# Side-chain replacements in a nanobody against a DUF4143 protein

The target is a bacterial DUF4143 domain-containing protein.

Target sequence: MVNFILENAEGKVVGIEVKASSTVTGRDFKGLHALSEAIGKRFHRGIVLYTGTENIPFGKYLHALPVSYLWTYGTKKQNRK

Starting nanobody, numbered sequentially along the chain: EVQLVESGGGLVQPGGSLRLSCVGSGRVDWIISYGWYRQAPGQEPEFLARIVLNGNTKYADSVKGRFTISRDLAKSTVYLQMDYLKPEDTAVYYCNAVEILPLRAAWGQGTQVTVSS

The two are predicted to dock like this:
Amino acid sequence: MVNFILENAEGKVVGIEVKASSTVTGRDFKGLHALSEAIGKRFHRGIVLYTGTENIPFGKYLHALPVSYLWTYGTKKQNRK
Amino acid sequence: EVQLVESGGGLVQPGGSLRLSCVGSGRVDWIISYGWYRQAPGQEPEFLARIVLNGNTKYADSVKGRFTISRDLAKSTVYLQMDYLKPEDTAVYYCNAVEILPLRAAWGQGTQVTVSS
């Protein structure tokens, strides 16, 4: 089941699922595939946020990304030399 | 691209309150989190607060209980309510946003907050 939907002004959609696991397989994208079938060309990308550490592509439009990116990606204003 | 513009800074007496706003423009629809930071002259930048996609928040210990982050997604705006302000809160305040596609961070130019008698 897709947990969050992002939609832009043009009606394009990014679906986001959250998985409490450090591993991800193609089956984890089942809900995002269903969203893509339901909305057709409005579907832009599907994301699974998981507890692993790597960005993993699952084809052209589907990605697994670390859930920690919500909190830590690009958030450090540099204060080290 | 996402541009962020902070506003609401100014001069306030100790014990006073301010509400900062950060308005996003450009491709704001893919933003997954917002944060607030500050930097005083001669000091390192300091994390203050962050709000993420599901509405969960985190705060630095130095501001917990006094500062509140919130957002209005329809306006692409994030807020920092600052209460019980102290001279030590004097700094330039910056907002930050993380986009998911492409994965990228944006920073505003900052707004000055001065807490003085």
């Amino acid at each position: 089941m897709v947990n969050f939907i992002l939609e832009n002004a043009e009606g394009k959609v990014v679906g986001i699922e959250v998985k409490a696991s450090s591993t991800v397989t193609g089956r984890d994208f089942k809900g995002l595939h269903a969203l893509s079938e339901a909305i057709g060309k409005r579907f832009h990308r599907g994301i699974v946020l998981y507890t692993g550490t790597e960005n993993i592509p699952f084809g052209k439009y589907l990605h697994a990304l670390p859930v920690s990116y919500l909190w830590t990606y690009g958030t450090k204003k540099q204060n080290r030399k | 691209e996402v541009q962020l513009v902070e506003s609401g800074g100014g001069l306030v007496q100790p014990g006073g309150s301010l509400r900062l706003s950060c308005v996003g423009s450009g491709r704001v629809d893919w933003i997954i989190s917002y944060g607030w930071y500050r930097q005083a002259p001669g000091q390192e930048p300091e994390f203050l607060a962050r709000i993420v996609l599901n509405g969960n928040t985190k705060y630095a210990d130095s501001v917990k209980g006094r500062f509140t982050i919130s957002r209005d997604l329809a306006k692409s705006t994030v807020y920092l309510q600052m209460d019980y302000l102290k001279p030590e809160d004097t700094a330039v305040y910056y907002c930050n946003a993380v986009e998911i596609l492409p994965l990228r961070a944006a920073w505003g130019q900052g707004t000055q907050v001065t807490v003085s008698s």

All structures and binding effects described here come from computation rather than experiment.

## V98I

Q: What happens when V98, in the binder's CDR3, becomes isoleucine?

A: The variant is predicted to bind better. Valine touches target Y73, while isoleucine also reaches target T72 and T75, so its extra carbon probably fills spare room. Binder L103 gains contact with target L65, although binder W30 loses target K12 and H44, and binder Y37 loses its hydrogen bond to the target's T75 backbone. V98I is carried forward in the working design.

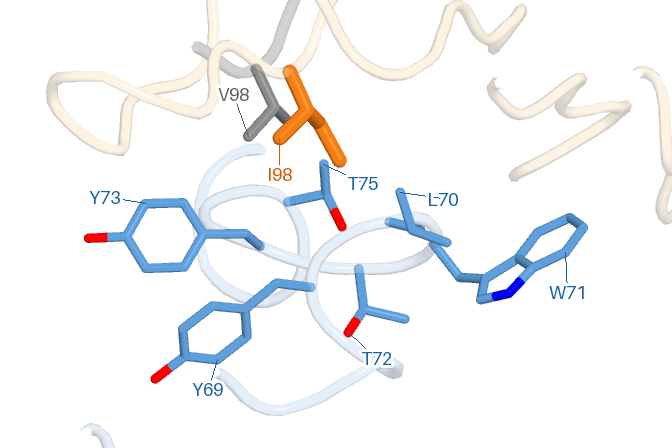
V98I, with the old side chain in gray, the new one in orange and target residues, including T72, Y73 and T75, in blue. Only one of the repeated predictions is pictured each time, with dashes for its possible hydrogen bonds; the text goes by what most predictions agree on, which may be fewer bonds.

## S33I/V52T

Q: How does the binder respond to S33I in CDR1 together with V52T in CDR2?

A: Predicted affinity decreases sharply, and neither replacement is kept. In the working design, binder S33 hydrogen-bonds to the backbone of target L70, and binder V52 rests against target L70 and W71. The variant cannot be placed reliably on the target. Isoleucine lacks serine's hydroxyl, and threonine adds a polar group beside hydrophobic residues, so either could be responsible.

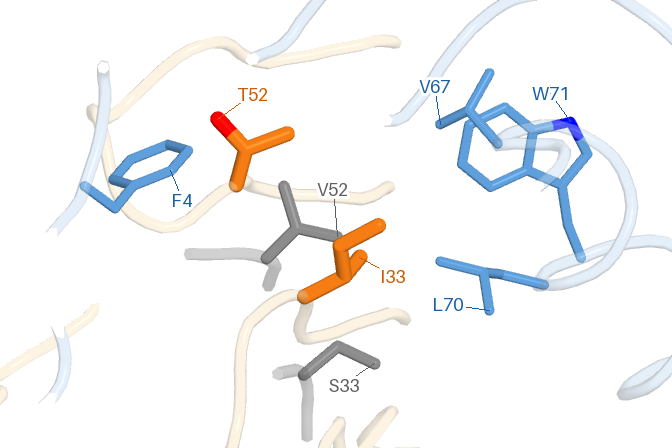
S33I/V52T with target F4, V67, L70 and W71.

## D29R/L53R

Q: What do arginines do at binder positions 29 in CDR1 and 53 in CDR2?

A: This variant is expected to be a much weaker binder and is set aside. Binder D29 touches target N8, whereas R29 finds no lasting partner. Binder position 53 trades target F4 for L6. Elsewhere, binder W30 and I32 gain contacts, while L103 loses target L65. A charge beside the hydrophobic F4 and L6 may be costly, but the two replacements cannot be judged separately.

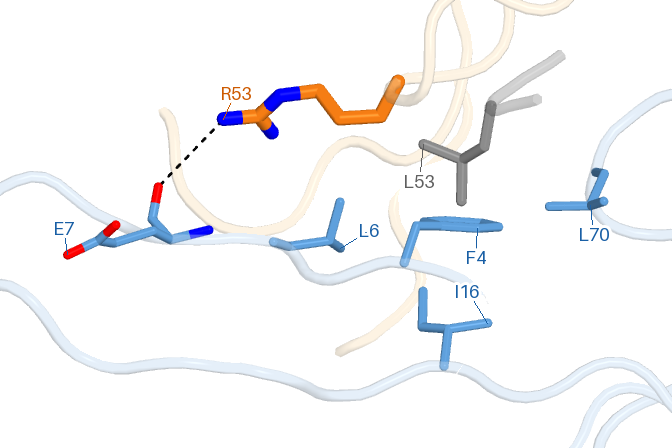
L53R with target F4, L6, I16 and L70.

## V52Y

Q: What follows from tyrosine at binder position 52?

A: The variant is predicted to bind far worse, so valine stays. No dependable model of the complex emerges. The large ring probably does not fit where valine meets target L70 and W71.

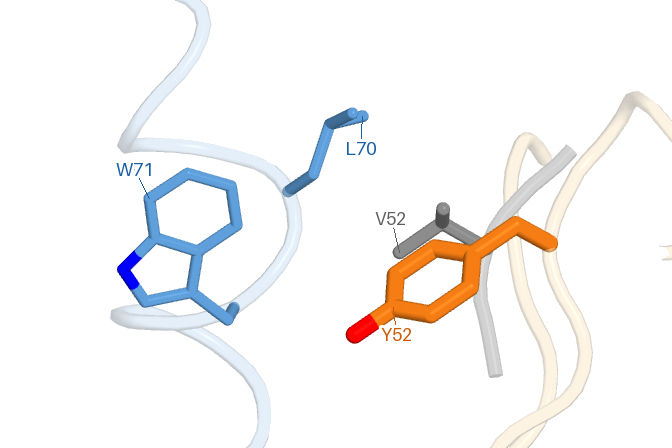
V52Y with target L70 and W71.

## K58G

Q: How does glycine compare with K58 in the binder's CDR2?

A: Predicted affinity decreases, and the working design keeps lysine. Its long side chain lies against target W71, which glycine hardly reaches. Lost contact with the tryptophan is the likely cost, perhaps along with a more flexible backbone.

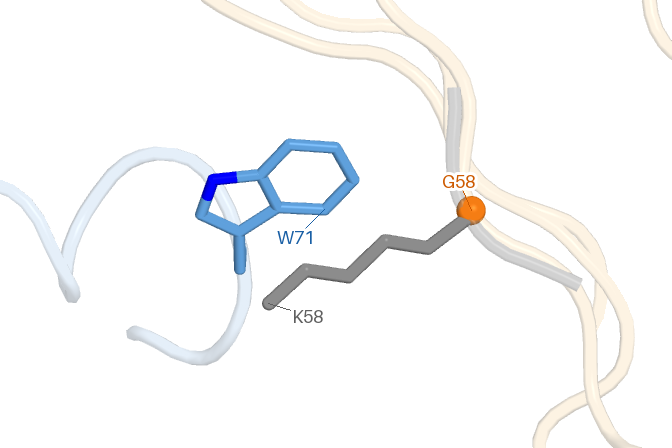
K58G with target W71.

## S33F

Q: What if binder S33 becomes phenylalanine?

A: A much weaker binder is expected, and the replacement is dropped. The variant has no trustworthy bound arrangement to inspect. Phenylalanine cannot make serine's hydrogen bond to the target's L70 backbone, and it may also crowd the site.

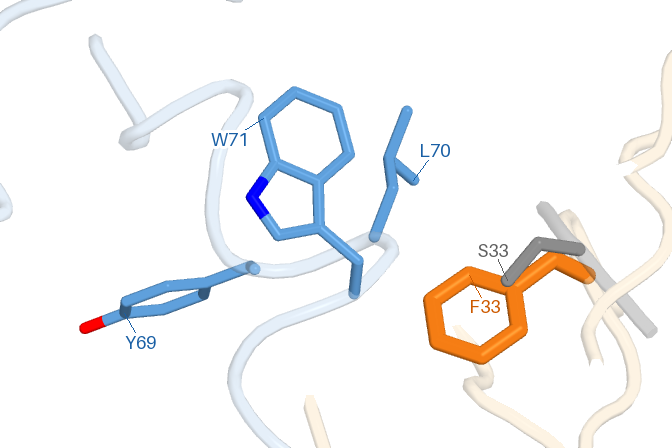
S33F with target Y69, L70 and W71.

## L53V/A105R

Q: What comes of pairing L53V in the binder's CDR2 with A105R in CDR3?

A: Predicted affinity decreases greatly, leaving the working design unchanged. Binder V53 retains target F4 and adds L6. Binder A105 sits against target G74, whereas R105 meets target Y69 and hydrogen-bonds to its backbone.

The nanobody also shifts on the target. Its W30 and I32 gain contacts, but S33 loses its hydrogen bond to target L70, V52 leaves that same residue, and Y37 leaves target T75. The new contacts apparently do not repay these losses, though neither replacement can be blamed alone.

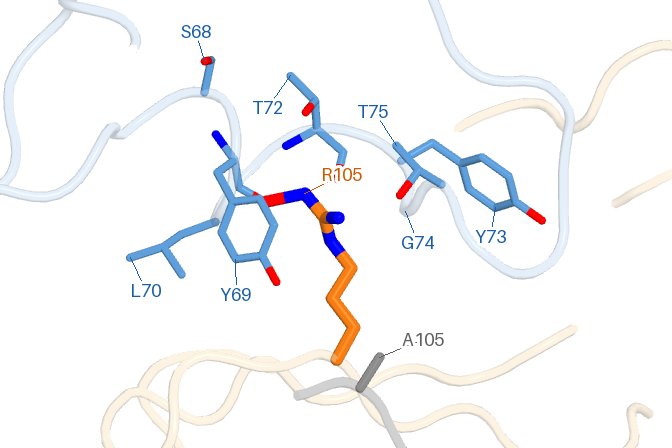
A105R with target Y69, Y73 and G74.

## I31K

Q: What is the effect of lysine in place of I31 in the binder's CDR1?

A: The variant is predicted to bind much worse and is not kept. Both side chains only graze target L6. Elsewhere, binder D29 loses target N8 and binder I98 loses target T72, while binder W30 and L53 gain contacts. These changes do not readily explain so large an effect. Isoleucine may help support the loop's shape.

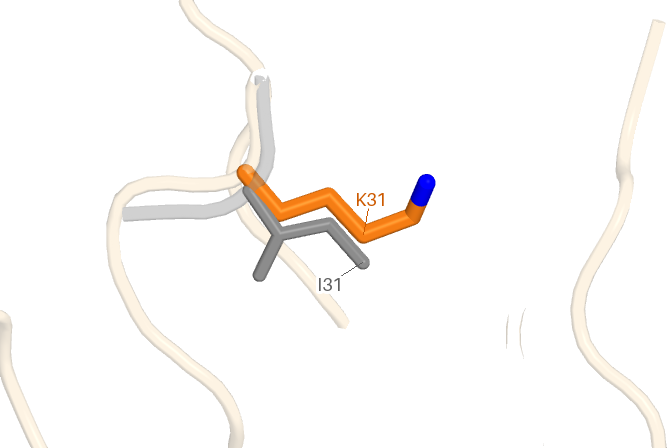
I31K, with no target residue near enough to be drawn.

## L53S

Q: How does serine fare at binder position 53?

A: It is expected to give a weaker binder, so leucine remains. Leucine lies against target F4, while the small, polar serine only skims target F4 and L6. Binder I32 picks up F4, and binder W30 regains target K12 and H44, but this seems not to replace leucine's hydrophobic contact.

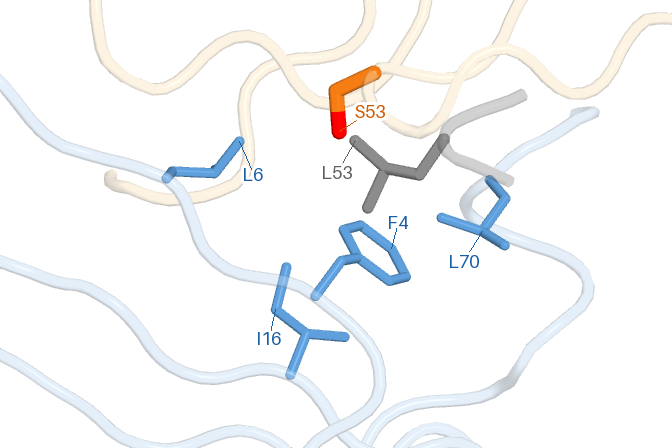
L53S with target F4, L6, I16 and L70.

## S33K

Q: What does lysine do at binder position 33?

A: Predicted affinity decreases steeply, and serine stays. The bound arrangement is again uncertain. Lysine can donate hydrogen bonds, but it is probably too long, and too costly to bury, where serine meets the backbone of target L70.

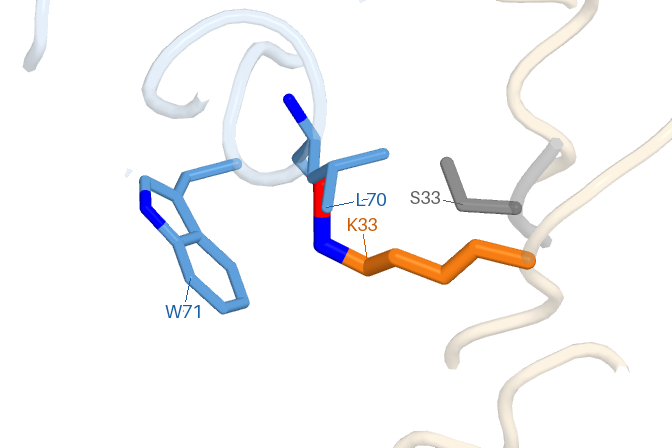
S33K with target L70 and W71.

## V52I

Q: What happens when binder V52 becomes isoleucine?

A: Predicted affinity increases, and V52I joins V98I in the working design. Isoleucine touches the same target residues as valine, L70 and W71. A slightly larger aliphatic group plausibly fits this hydrophobic surface more snugly, without the bulk of tyrosine.

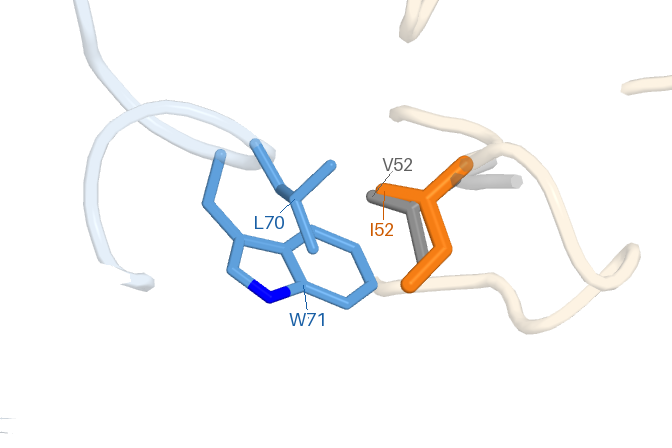
V52I with target L70 and W71.

## R50Y

Q: How does tyrosine compare with R50 in the binder's CDR2?

A: The variant is predicted to bind far worse, so arginine is retained. In the working design, R50 lies against target W71 and hydrogen-bonds to its backbone. With tyrosine, the complex cannot be modelled with confidence. The rigid ring probably cannot reproduce arginine's reach and bonding geometry.

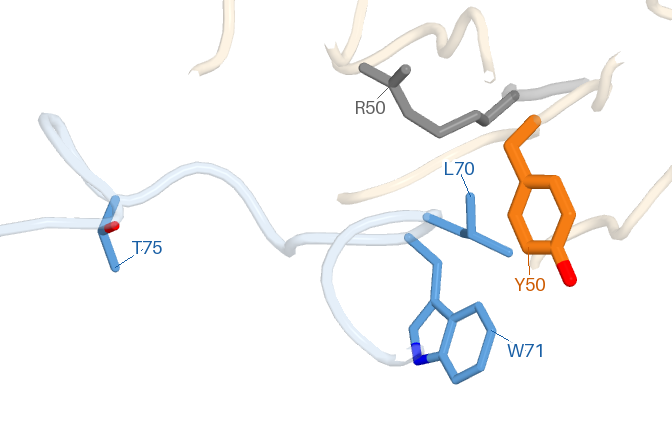
R50Y with target L70, W71 and T75.

## D29N

Q: What if binder D29 becomes its neutral counterpart, asparagine?

A: A weaker binder is expected, and the replacement is not adopted. Both residues touch target N8. Binder L53 gains target L70, while binder L103 loses target L65. These contacts offer no clear explanation.

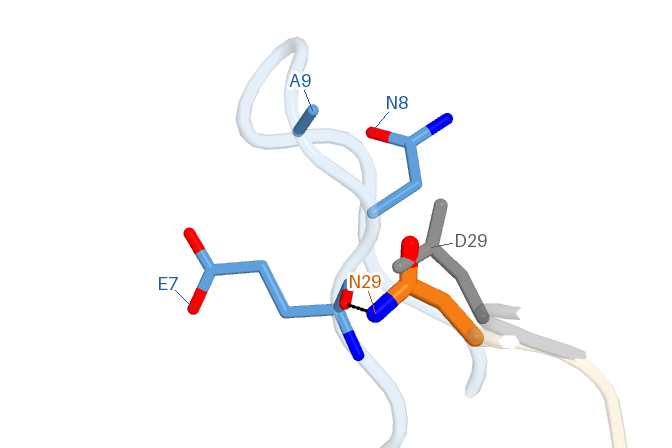
D29N with target E7, N8 and A9.

## N54D

Q: What follows when N54, in the binder's CDR2, becomes aspartate?

A: Predicted affinity is about the same, and the working design keeps asparagine. Either side chain touches target F4, which suggests that their shared shape matters more here than charge.

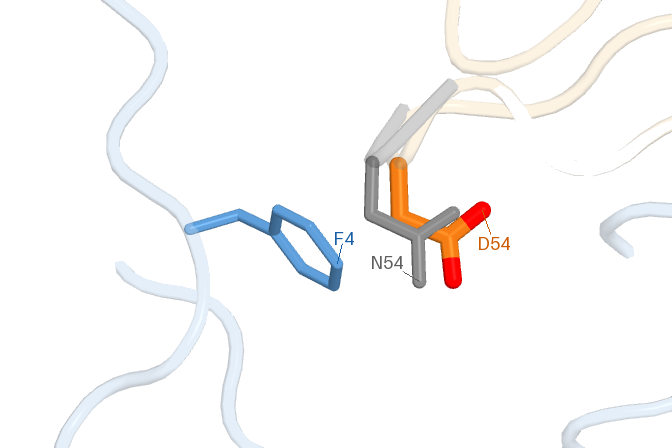
N54D with target F4.

## D29A/K58R

Q: How does the binder fare with alanine at 29 and arginine at 58?

A: It is predicted to bind better, and both replacements enter the working design. Binder position 29 still touches target N8, and position 58 still touches target W71. Binder W30 gains target H44, and binder N56 gains W71. Arginine's flat, charged end may suit the tryptophan ring, but neither replacement is tested alone. Removing the charge at 29 seems an insufficient explanation, since D29N does that too.

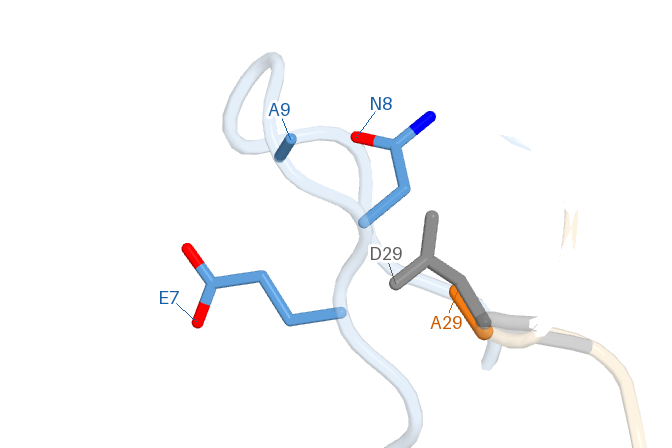
D29A with target E7, N8 and A9.

## A105S

Q: What does serine do in place of binder A105?

A: The variant is predicted to bind about equally well, so alanine stays. Serine keeps the contact with target G74 and adds a hydrogen bond to its backbone, while binder I100 loses target I47. The new bond may be offset by that loss, or by the cost of taking a hydroxyl out of water.

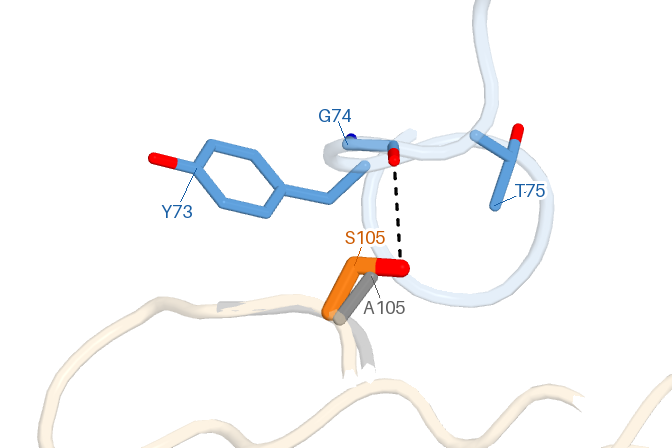
A105S with target Y73, G74 and T75.

## The resulting design

The best design overall carries D29A/V52I/K58R/V98I. It is predicted to bind far better than the starting nanobody, and its interface is modelled with confidence.

Final sequence: EVQLVESGGGLVQPGGSLRLSCVGSGRVAWIISYGWYRQAPGQEPEFLARIILNGNTRYADSVKGRFTISRDLAKSTVYLQMDYLKPEDTAVYYCNAIEILPLRAAWGQGTQVTVSS

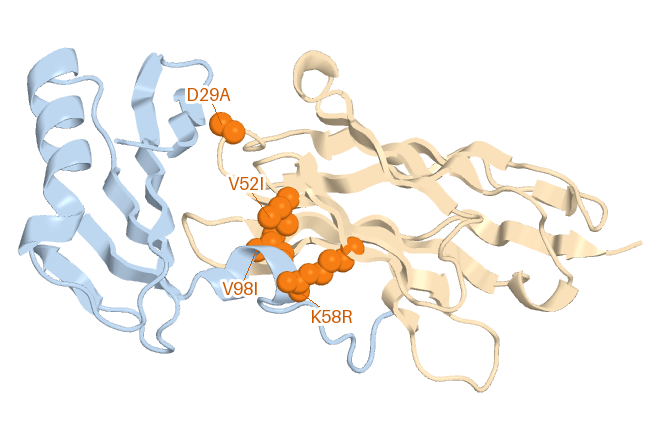
The whole final complex, with the target in pale blue, the binder in pale orange and the side chains that differ from the start as orange spheres.

## What this target wants from a binder

The predictions favor a close fit along the target's stretch from L70 to T75. On the binder, that means a small hydrogen-bonding serine at 33, arginine at 50 and isoleucine at both 52 and 98. A long side chain at binder position 58 is preferred to glycine beside target W71. Arginine there is favored in combination with alanine at 29.

Hydrophobic contacts extend the modelled interface. Binder L53 covers target F4 and L70 and is preferred to serine. Binder W30 spans a patch around target L6 and V14, while binder I100, L101 and L103 together meet target I47, L65, Y69 and Y73. Binder framework residues Y37, P45, Y94 and W107 engage the target loop around T75 and K77. Apart from L53, these positions are not varied, so their preferences are untested.

The predictions argue against large residues at binder position 33, tyrosine at 50 or 52, and lysine at 31, even though that position scarcely meets the target. They also disfavor the pairs S33I/V52T, D29R/L53R and L53V/A105R, while N54D and A105S make little difference. Overall, they favor modest enlargement of existing hydrophobic contacts, with the hydrogen bonds to the target's L70 and W71 backbone preserved.